# Side-chain swaps in a minibinder against NusB

The target is the transcription antitermination protein NusB from an unclassified Mycoplasma.

Target sequence: MEVEIFNNKNKKTRRELRIEVISVLYKYELLGEKINLEEVKEEFNLNNEQLKTLKRIENSYVFSKNIFNRLLNENWSWNRIDPLIRAILINAASEFKLIQPKIVFNEAIEITKMYYPLEEGEQNRDKKNLVNGILENFYKAILLIENKAKNEQN

Starting binder: GPAPPFATLDQIAALQAIPVADITEEQVQEIKRLLLKLKALIKTTPLGPAMRNFFQLLYKSHMKKLKKLARKVRARDGEPPNEGEFAELDED

Folding the sequences together gives this model.
């Protein structure tokens, strides 16, 4: 306990660690490339839990992207969403099975606010409301898919 | 428009997306120039600690990617490695 407590004085917060994962995702969204974990290990100094998170995201990326695409209206597509917003959404999608939804929403919204602060008269550029709306519908879709799978098992 | 560090990252990523077979030496040197610009922007832009760390991680990742790219381009072109070519990128 004392060693762990002493190390906590210099320890990054959970939000800081989440933002580092989002930076990796943002890189690959910018490049239009799939996550490459060997490349990540060389180019980023991440801890093992962050690498496990990226492995989980790699495995679920296509599934999550397909749901997000279906949630967008017919005039939008995944590729038209800002790369940083896509990174925030993909990370949040991976967290719903592991972290309470209220926390997942709060973290995604607060991180969006850090990068897209709302200026006066720019309500149509309110990225935090966009992220919240998309994630709410994603979460409802996940619950619906899980309900359907459970009913088919019976 | 995106804030200056985001705009510079967009430019770097666009160039780094070019396949090794197609990228020119001039484009490799442009990535270096943009990374030096990004390094300077991270220092001079008023950023909170989390945003500064975010950009620093992306800077380091793209710098390492550039070094690997440059080795591949030199090998493609039959040129010897140039170990000092990117020394400026490693300075604090």

All structures and effects on binding here are computer predictions, not measurements.

## L9P

With L9P, would the binder hold the target more firmly than the starting design, our first reference?

Result: No, far less firmly, the prediction says. Binder Leu9, in helix 1, only grazes target Tyr26 and Leu30, yet the variant has no reliable pose. Proline lacks a backbone NH and probably disrupts the helix.

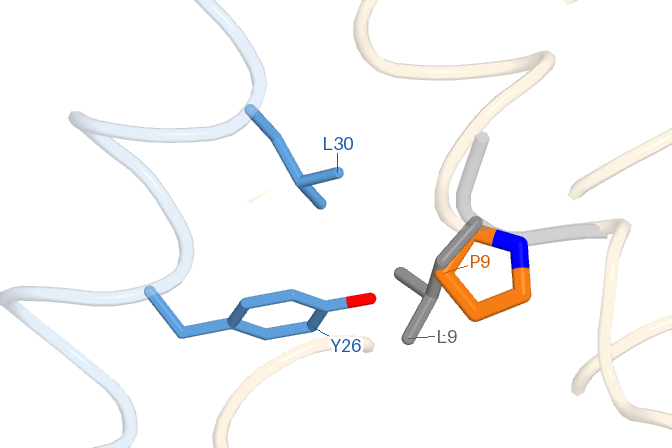
L9P overlaid on the reference pose near Tyr26 and Leu30, with the old side chain gray, the new one orange and target residues blue. Here and below, any dashes link polar atoms that lie close in one sampled model; a bond that most other predictions lack is treated as absent in the text.

## A13E + L57R + K68H

Does the binder bind better with A13E + L57R + K68H?

Result: No, it is predicted to bind far worse. In the reference, Ala13 in helix 1 touches target Leu30. In helix 3, Leu57 lies against target Glu20 and Phe44, and Lys68 forms salt bridges with target Glu42 and Glu43. The variant's placement is uncertain, and no single swap can be blamed.

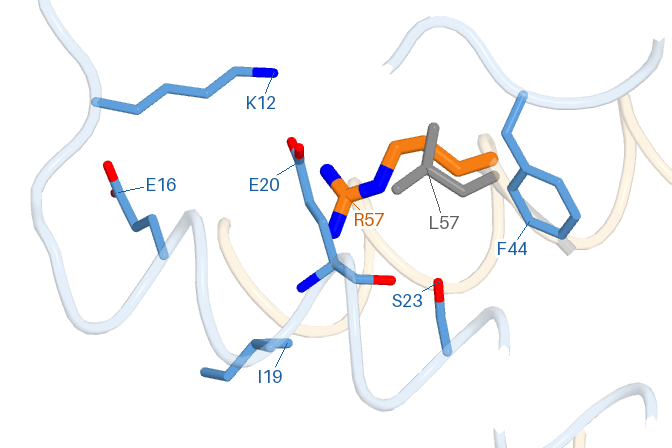
L57R overlaid on the reference pose near target Glu20, Ser23 and Phe44.

## F6H + L9M + K68D

Does F6H + L9M + K68D compromise binding?

Result: Yes, predicted binding is severely compromised. No dependable pose emerges. Histidine is more polar than binder Phe6, which reaches from helix 1 to target Tyr26, Leu84 and Tyr115, and Asp68 would face like charges. Either could hurt, as could Met9.

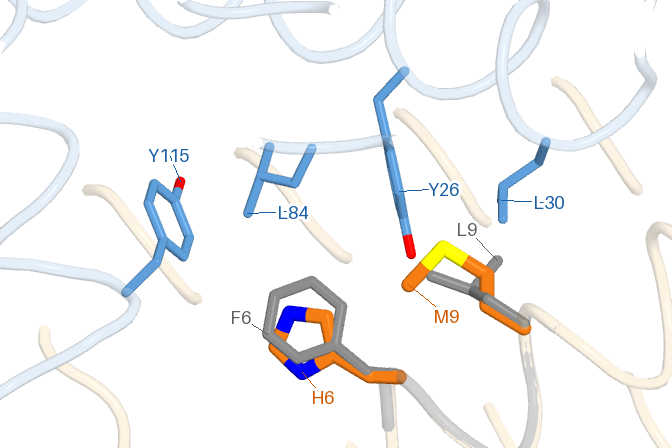
F6H and L9M overlaid on the reference pose near target Tyr26, Leu30, Leu84 and Tyr115.

## A13L

Would the A13L variant bind more weakly than the reference, or more strongly?

Result: Much more weakly, by prediction. The model cannot place it with confidence. Leucine suits target Leu30 chemically, so the likely problem is size: there may be room for little more than alanine's methyl group.

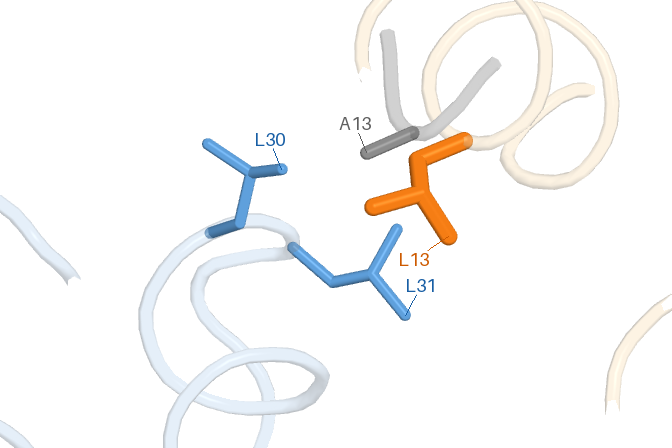
A13L beside target Leu30 and Leu31.

## A50F

Would A50F give the binder a firmer hold?

Result: No, a far looser one is predicted. Binder Ala50, in helix 3, just brushes target Ile19 and Met114. With phenylalanine the pose becomes unreliable, perhaps because a large, rigid ring does not fit.

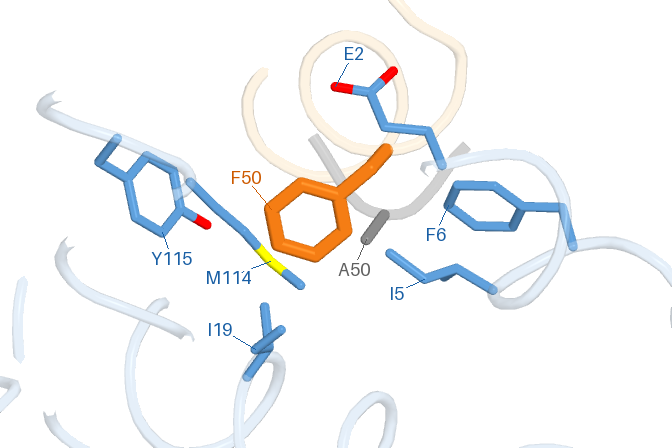
A50F near target Ile19, Met114 and Tyr115.

## F6L + L58Y + K68R

Does F6L + L58Y + K68R improve binding?

Result: No, modelled binding is worse. Binder Leu58, in helix 3, rests on target Ser23, Tyr26 and Lys27. Tyr58 adds hydrogen bonds to the backbone of Ser23 and Lys27, but Leu6 loses target Tyr26 and Arg68 finds no lasting partner.

The pose shifts, bringing the binder's N-terminus onto target Tyr115, Tyr116 and Glu122, while helix 3 loses contacts with Ile19 and Glu20. The gains apparently do not cover the losses.

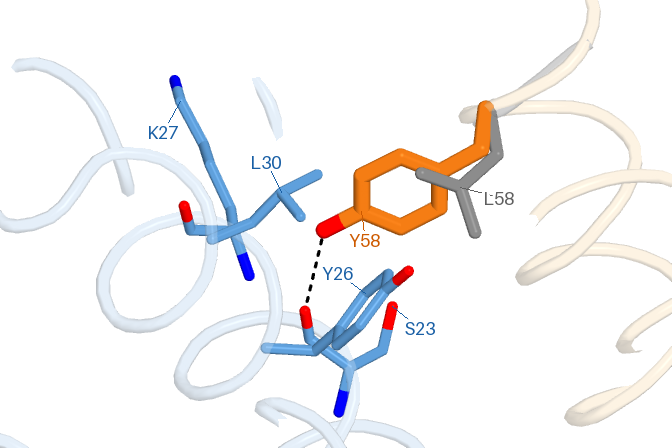
L58Y near target Ser23, Tyr26 and Lys27, with the old binder overlaid on the new pose.

## P2M

Does P2M compromise binding?

Result: It does not; it strengthens predicted binding. Binder Pro2, at the start of helix 1, has no stable partner, whereas Met2 reaches target Tyr116. Binder His62 also gains contact with target Leu31. Methionine's flexible, nonpolar chain plausibly extends the hydrophobic interface. This variant becomes the reference.

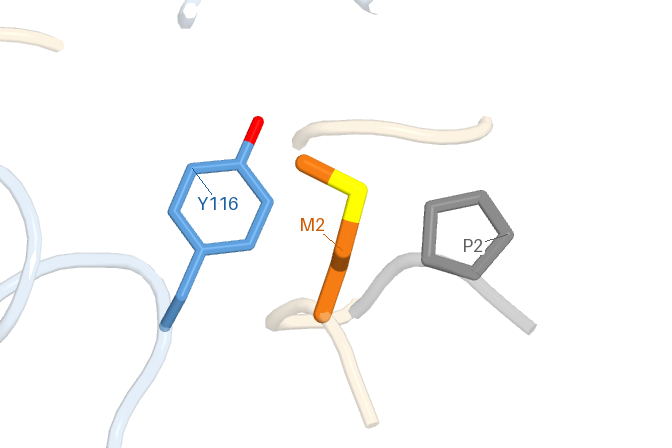
P2M beside target Tyr116.

## L57N

Would the L57N variant bind more weakly or more strongly?

Result: Probably neither; the predictions are roughly equal. Asn57 keeps leucine's contact with target Phe44 but loses Glu20, and binder His62 leaves target Leu31. Position 57 seems not to need a hydrophobic side chain. The reference is unchanged.

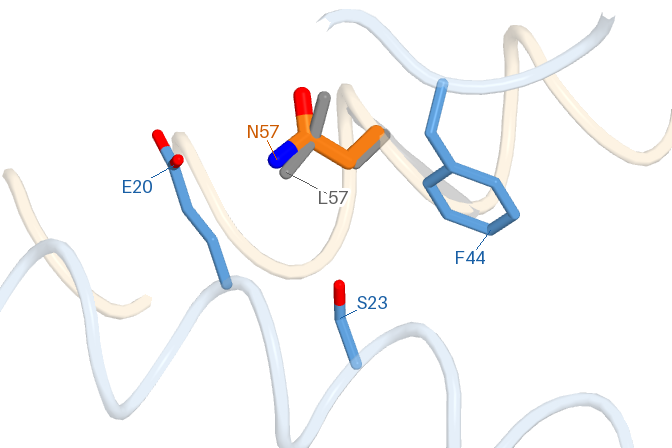
L57N near target Glu20, Ser23 and Phe44.

## M2W + F54M

With M2W + F54M, would the binder hold on more firmly?

Result: No, it is expected to hold less firmly. Trp2 loses target Tyr116. Binder Phe54, in helix 3, nestles among target Ile19, Ile22, Ser23, Tyr26, Leu84 and Tyr115, while Met54 retains only Ser23, Tyr26 and Tyr115. A ring may suit this pocket better, though either swap could be responsible.

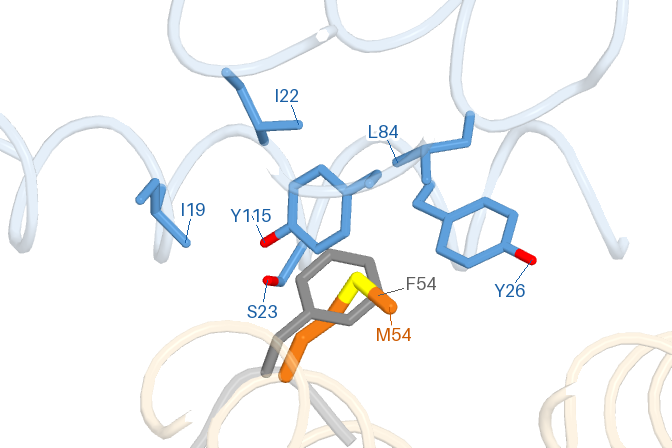
F54M among target Ile19, Ile22, Ser23, Tyr26, Leu84 and Tyr115.

## F6H + K68F

Is binding better with F6H + K68F?

Result: No, the prediction is far worse. There is no trustworthy pose. His6 would bring polarity to a hydrophobic patch, and Phe68 cannot form lysine's salt bridges. The same binder positions have changed together before, so their effects remain entangled.

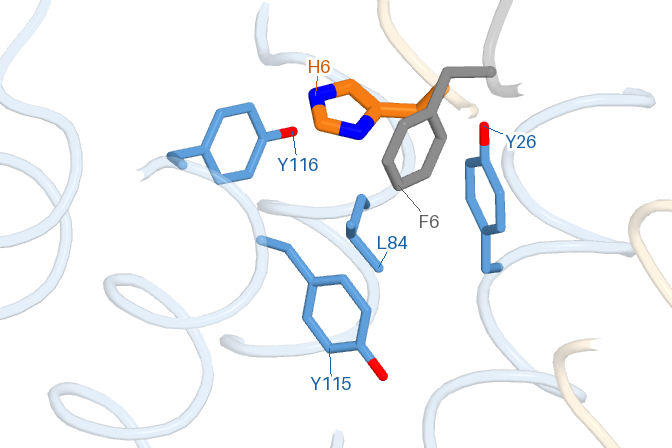
F6H near target Tyr26, Leu84, Tyr115 and Tyr116.

## A50L + Q56K + L57N

Does A50L + Q56K + L57N compromise binding?

Result: No, computed binding is stronger. Leu50 settles against target Glu16, Ile19 and Met114, filling space that alanine leaves open. Position 56, also in helix 3, has no steady partner before or after, and Asn57 touches the target only lightly.

Since L57N alone changes little, Leu50 is a plausible contributor, perhaps fitting where phenylalanine cannot, but it is not tested alone. All three swaps enter the reference.

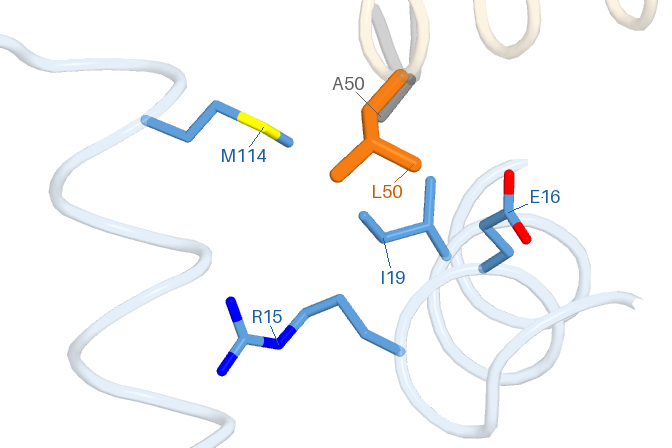
A50L near target Glu16, Ile19 and Met114.

## A13R

Would A13R weaken binding or strengthen it?

Result: It is predicted to weaken it greatly. Arginine replaces the small methyl group against target Leu30, and no convincing pose remains. Together with A13L, this suggests that bulk is unwelcome here, whether charged or nonpolar.

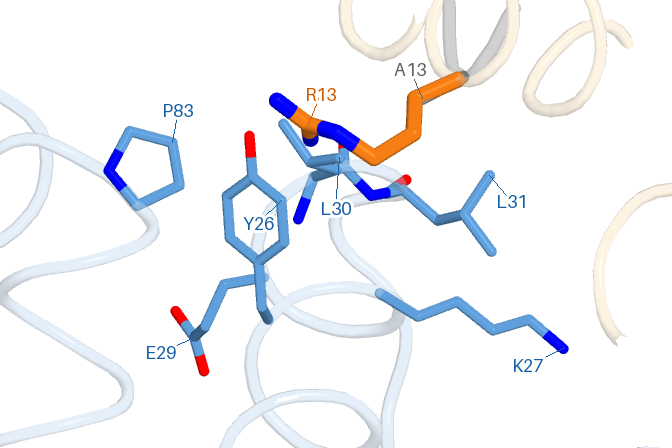
A13R overlaid on the reference pose near target Tyr26, Leu30 and Leu31.

## M2L + S61D

Would M2L + S61D give a firmer hold on the target?

Result: No, the modelled hold is far weaker. In the reference, Met2 touches target Tyr116, and Ser61 in helix 3 hydrogen-bonds to target Lys27 and Glu43. The variant cannot be placed reliably. Asp61 may repel Glu43, but Leu2 could also contribute.

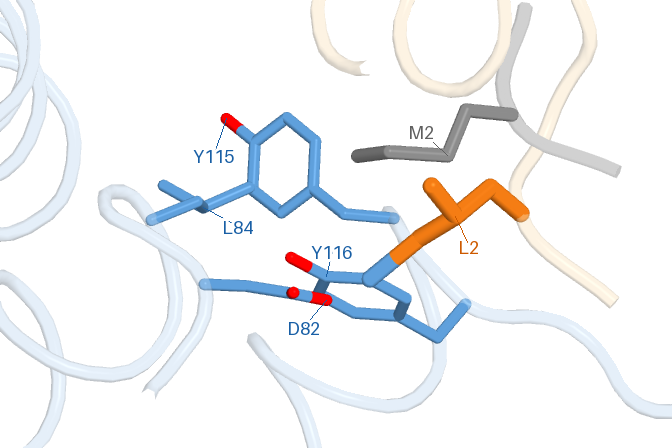
M2L near target Leu84, Tyr115 and Tyr116.

## K64A

Does the binder bind better with K64A?

Result: No, predicted binding is about the same. Binder Lys64, in helix 3, hydrogen-bonds to the backbone of target Glu42. Ala64 loses that bond but still touches Glu43, and binder Lys65 gains a salt bridge with target Glu33. The hydrogen bond appears dispensable. The reference keeps Lys64.

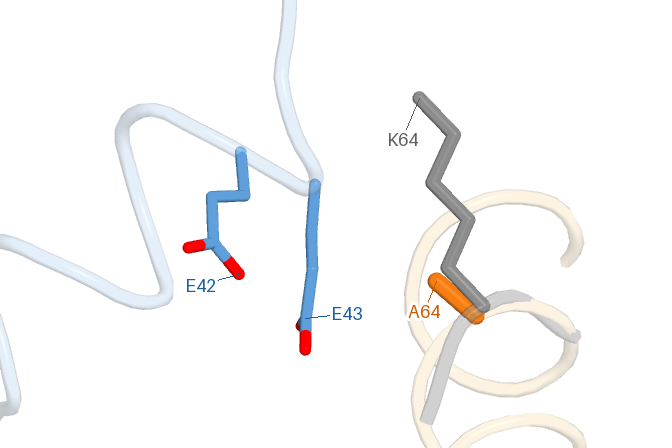
K64A beside target Glu42 and Glu43.

## Q16R

Does Q16R compromise binding?

Result: Yes, in the prediction it does. Binder Gln16, in helix 1, only skims target Leu31. Arg16 leans on it, while binder Lys65 gives up Leu31 and touches Glu43. The positive side chains may compete for space, but the contacts do not clearly explain the decline.

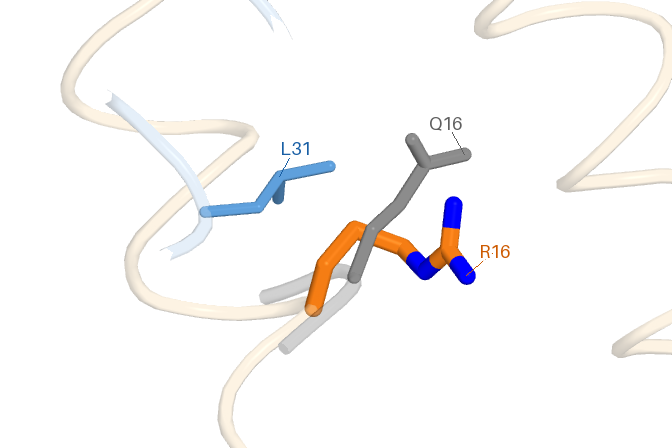
Q16R beside target Leu31.

## D10R + M51P

Would the D10R + M51P variant bind more weakly or more strongly?

Result: More strongly, the model predicts. In helix 1, Asp10 grazes target Tyr26 and Leu30, whereas Arg10 grazes Leu30, Asp82 and Pro83. In helix 3, Pro51 keeps methionine's contacts with target Met114 and Tyr115. Binder Met2 moves from target Tyr116 to Tyr115.

A positive charge near Asp82 or a stiffer backbone might help, but the contacts do not settle which swap matters. Both join the reference.

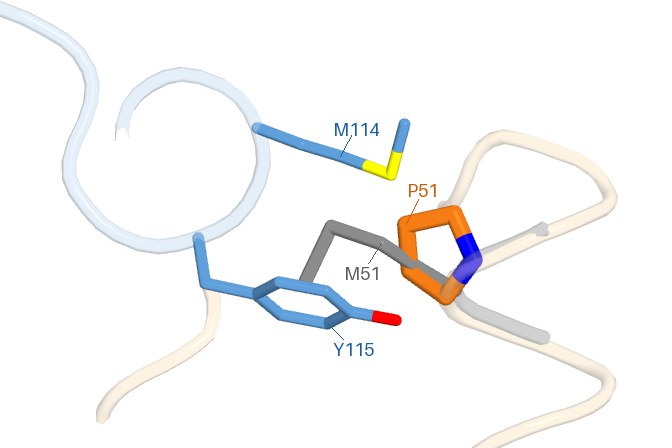
M51P beside target Met114 and Tyr115.

## M2H + N53A + F54M

With M2H + N53A + F54M, would the binder hold on more firmly?

Result: No, less firmly, by prediction. His2 loses target Tyr115, and Ala53 in helix 3 loses asparagine's light touch on target Glu20. Met54 keeps all of phenylalanine's partners this time, so any cost it carries may lie in the quality of the fit. No swap is isolated.

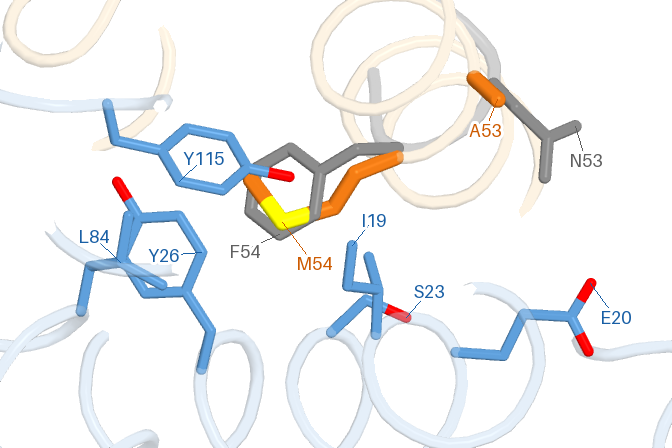
F54M and N53A near target Ile19, Glu20, Tyr26 and Tyr115.

## L9F + L50G + K64A

Does L9F + L50G + K64A improve binding?

Result: No, computed binding is far worse. Phe9, like leucine, only grazes target Tyr26 and Leu30, and Ala64 again drops a hydrogen bond that seems dispensable. Gly50 loses target Glu16 and Ile19 and scarcely reaches Met114. Glycine leaves a gap and tends to loosen helices, making it the likelier cause, though Phe9 is not cleared.

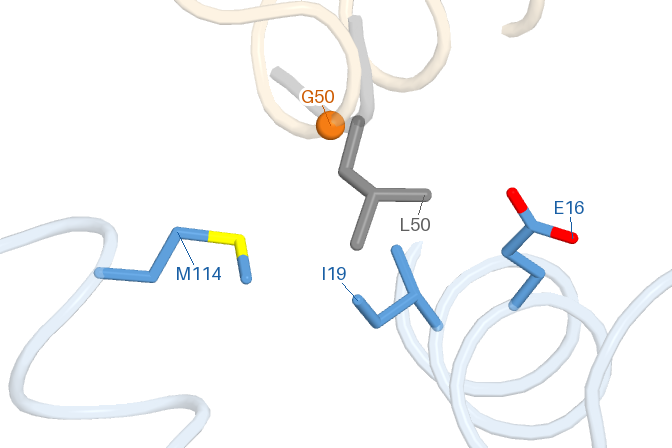
L50G near target Glu16, Ile19 and Met114.

## What this target wants

The best design carries P2M + D10R + A50L + M51P + Q56K + L57N. It has a confidently modelled interface and is predicted to bind far better than the start.

Final binder: GMAPPFATLRQIAALQAIPVADITEEQVQEIKRLLLKLKALIKTTPLGPLPRNFFKNLYKSHMKKLKKLARKVRARDGEPPNEGEFAELDED

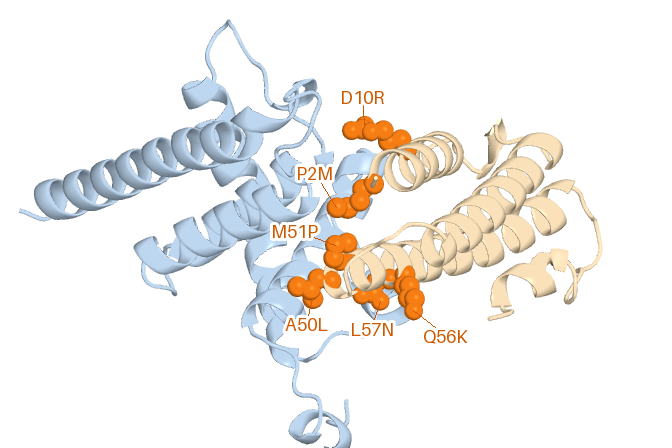
The final complex, with the target pale blue, the binder pale orange and side chains that differ from the start as orange spheres.

The predictions favor a hydrophobic center: binder Phe6 and Phe54 against target Tyr26, Leu84 and Tyr115, with binder Leu58 on Ser23, Tyr26 and Lys27. Beside it, they favor binder Met2 and Pro51 against target Tyr115, and a medium-sized aliphatic residue, Leu50, against Ile19 and Met114. Binder position 13 should stay small.

Toward the target's acidic patch of Glu39, Glu42 and Glu43, the favored designs keep a small hydrogen-bonding Ser61 and positive Lys65 and Lys68, while positions 57 and 64 are more tolerant. Support for Phe6, Pro51, Phe54, Leu50, Leu58, Ser61 and Lys68 comes from combined swaps, and Lys65 is never varied.

On the binder, the predictions argue against proline at 9, bulk at 13, arginine at 16 and phenylalanine at 50, and more tentatively against glycine at 50 and acidic residues at 61 or 68.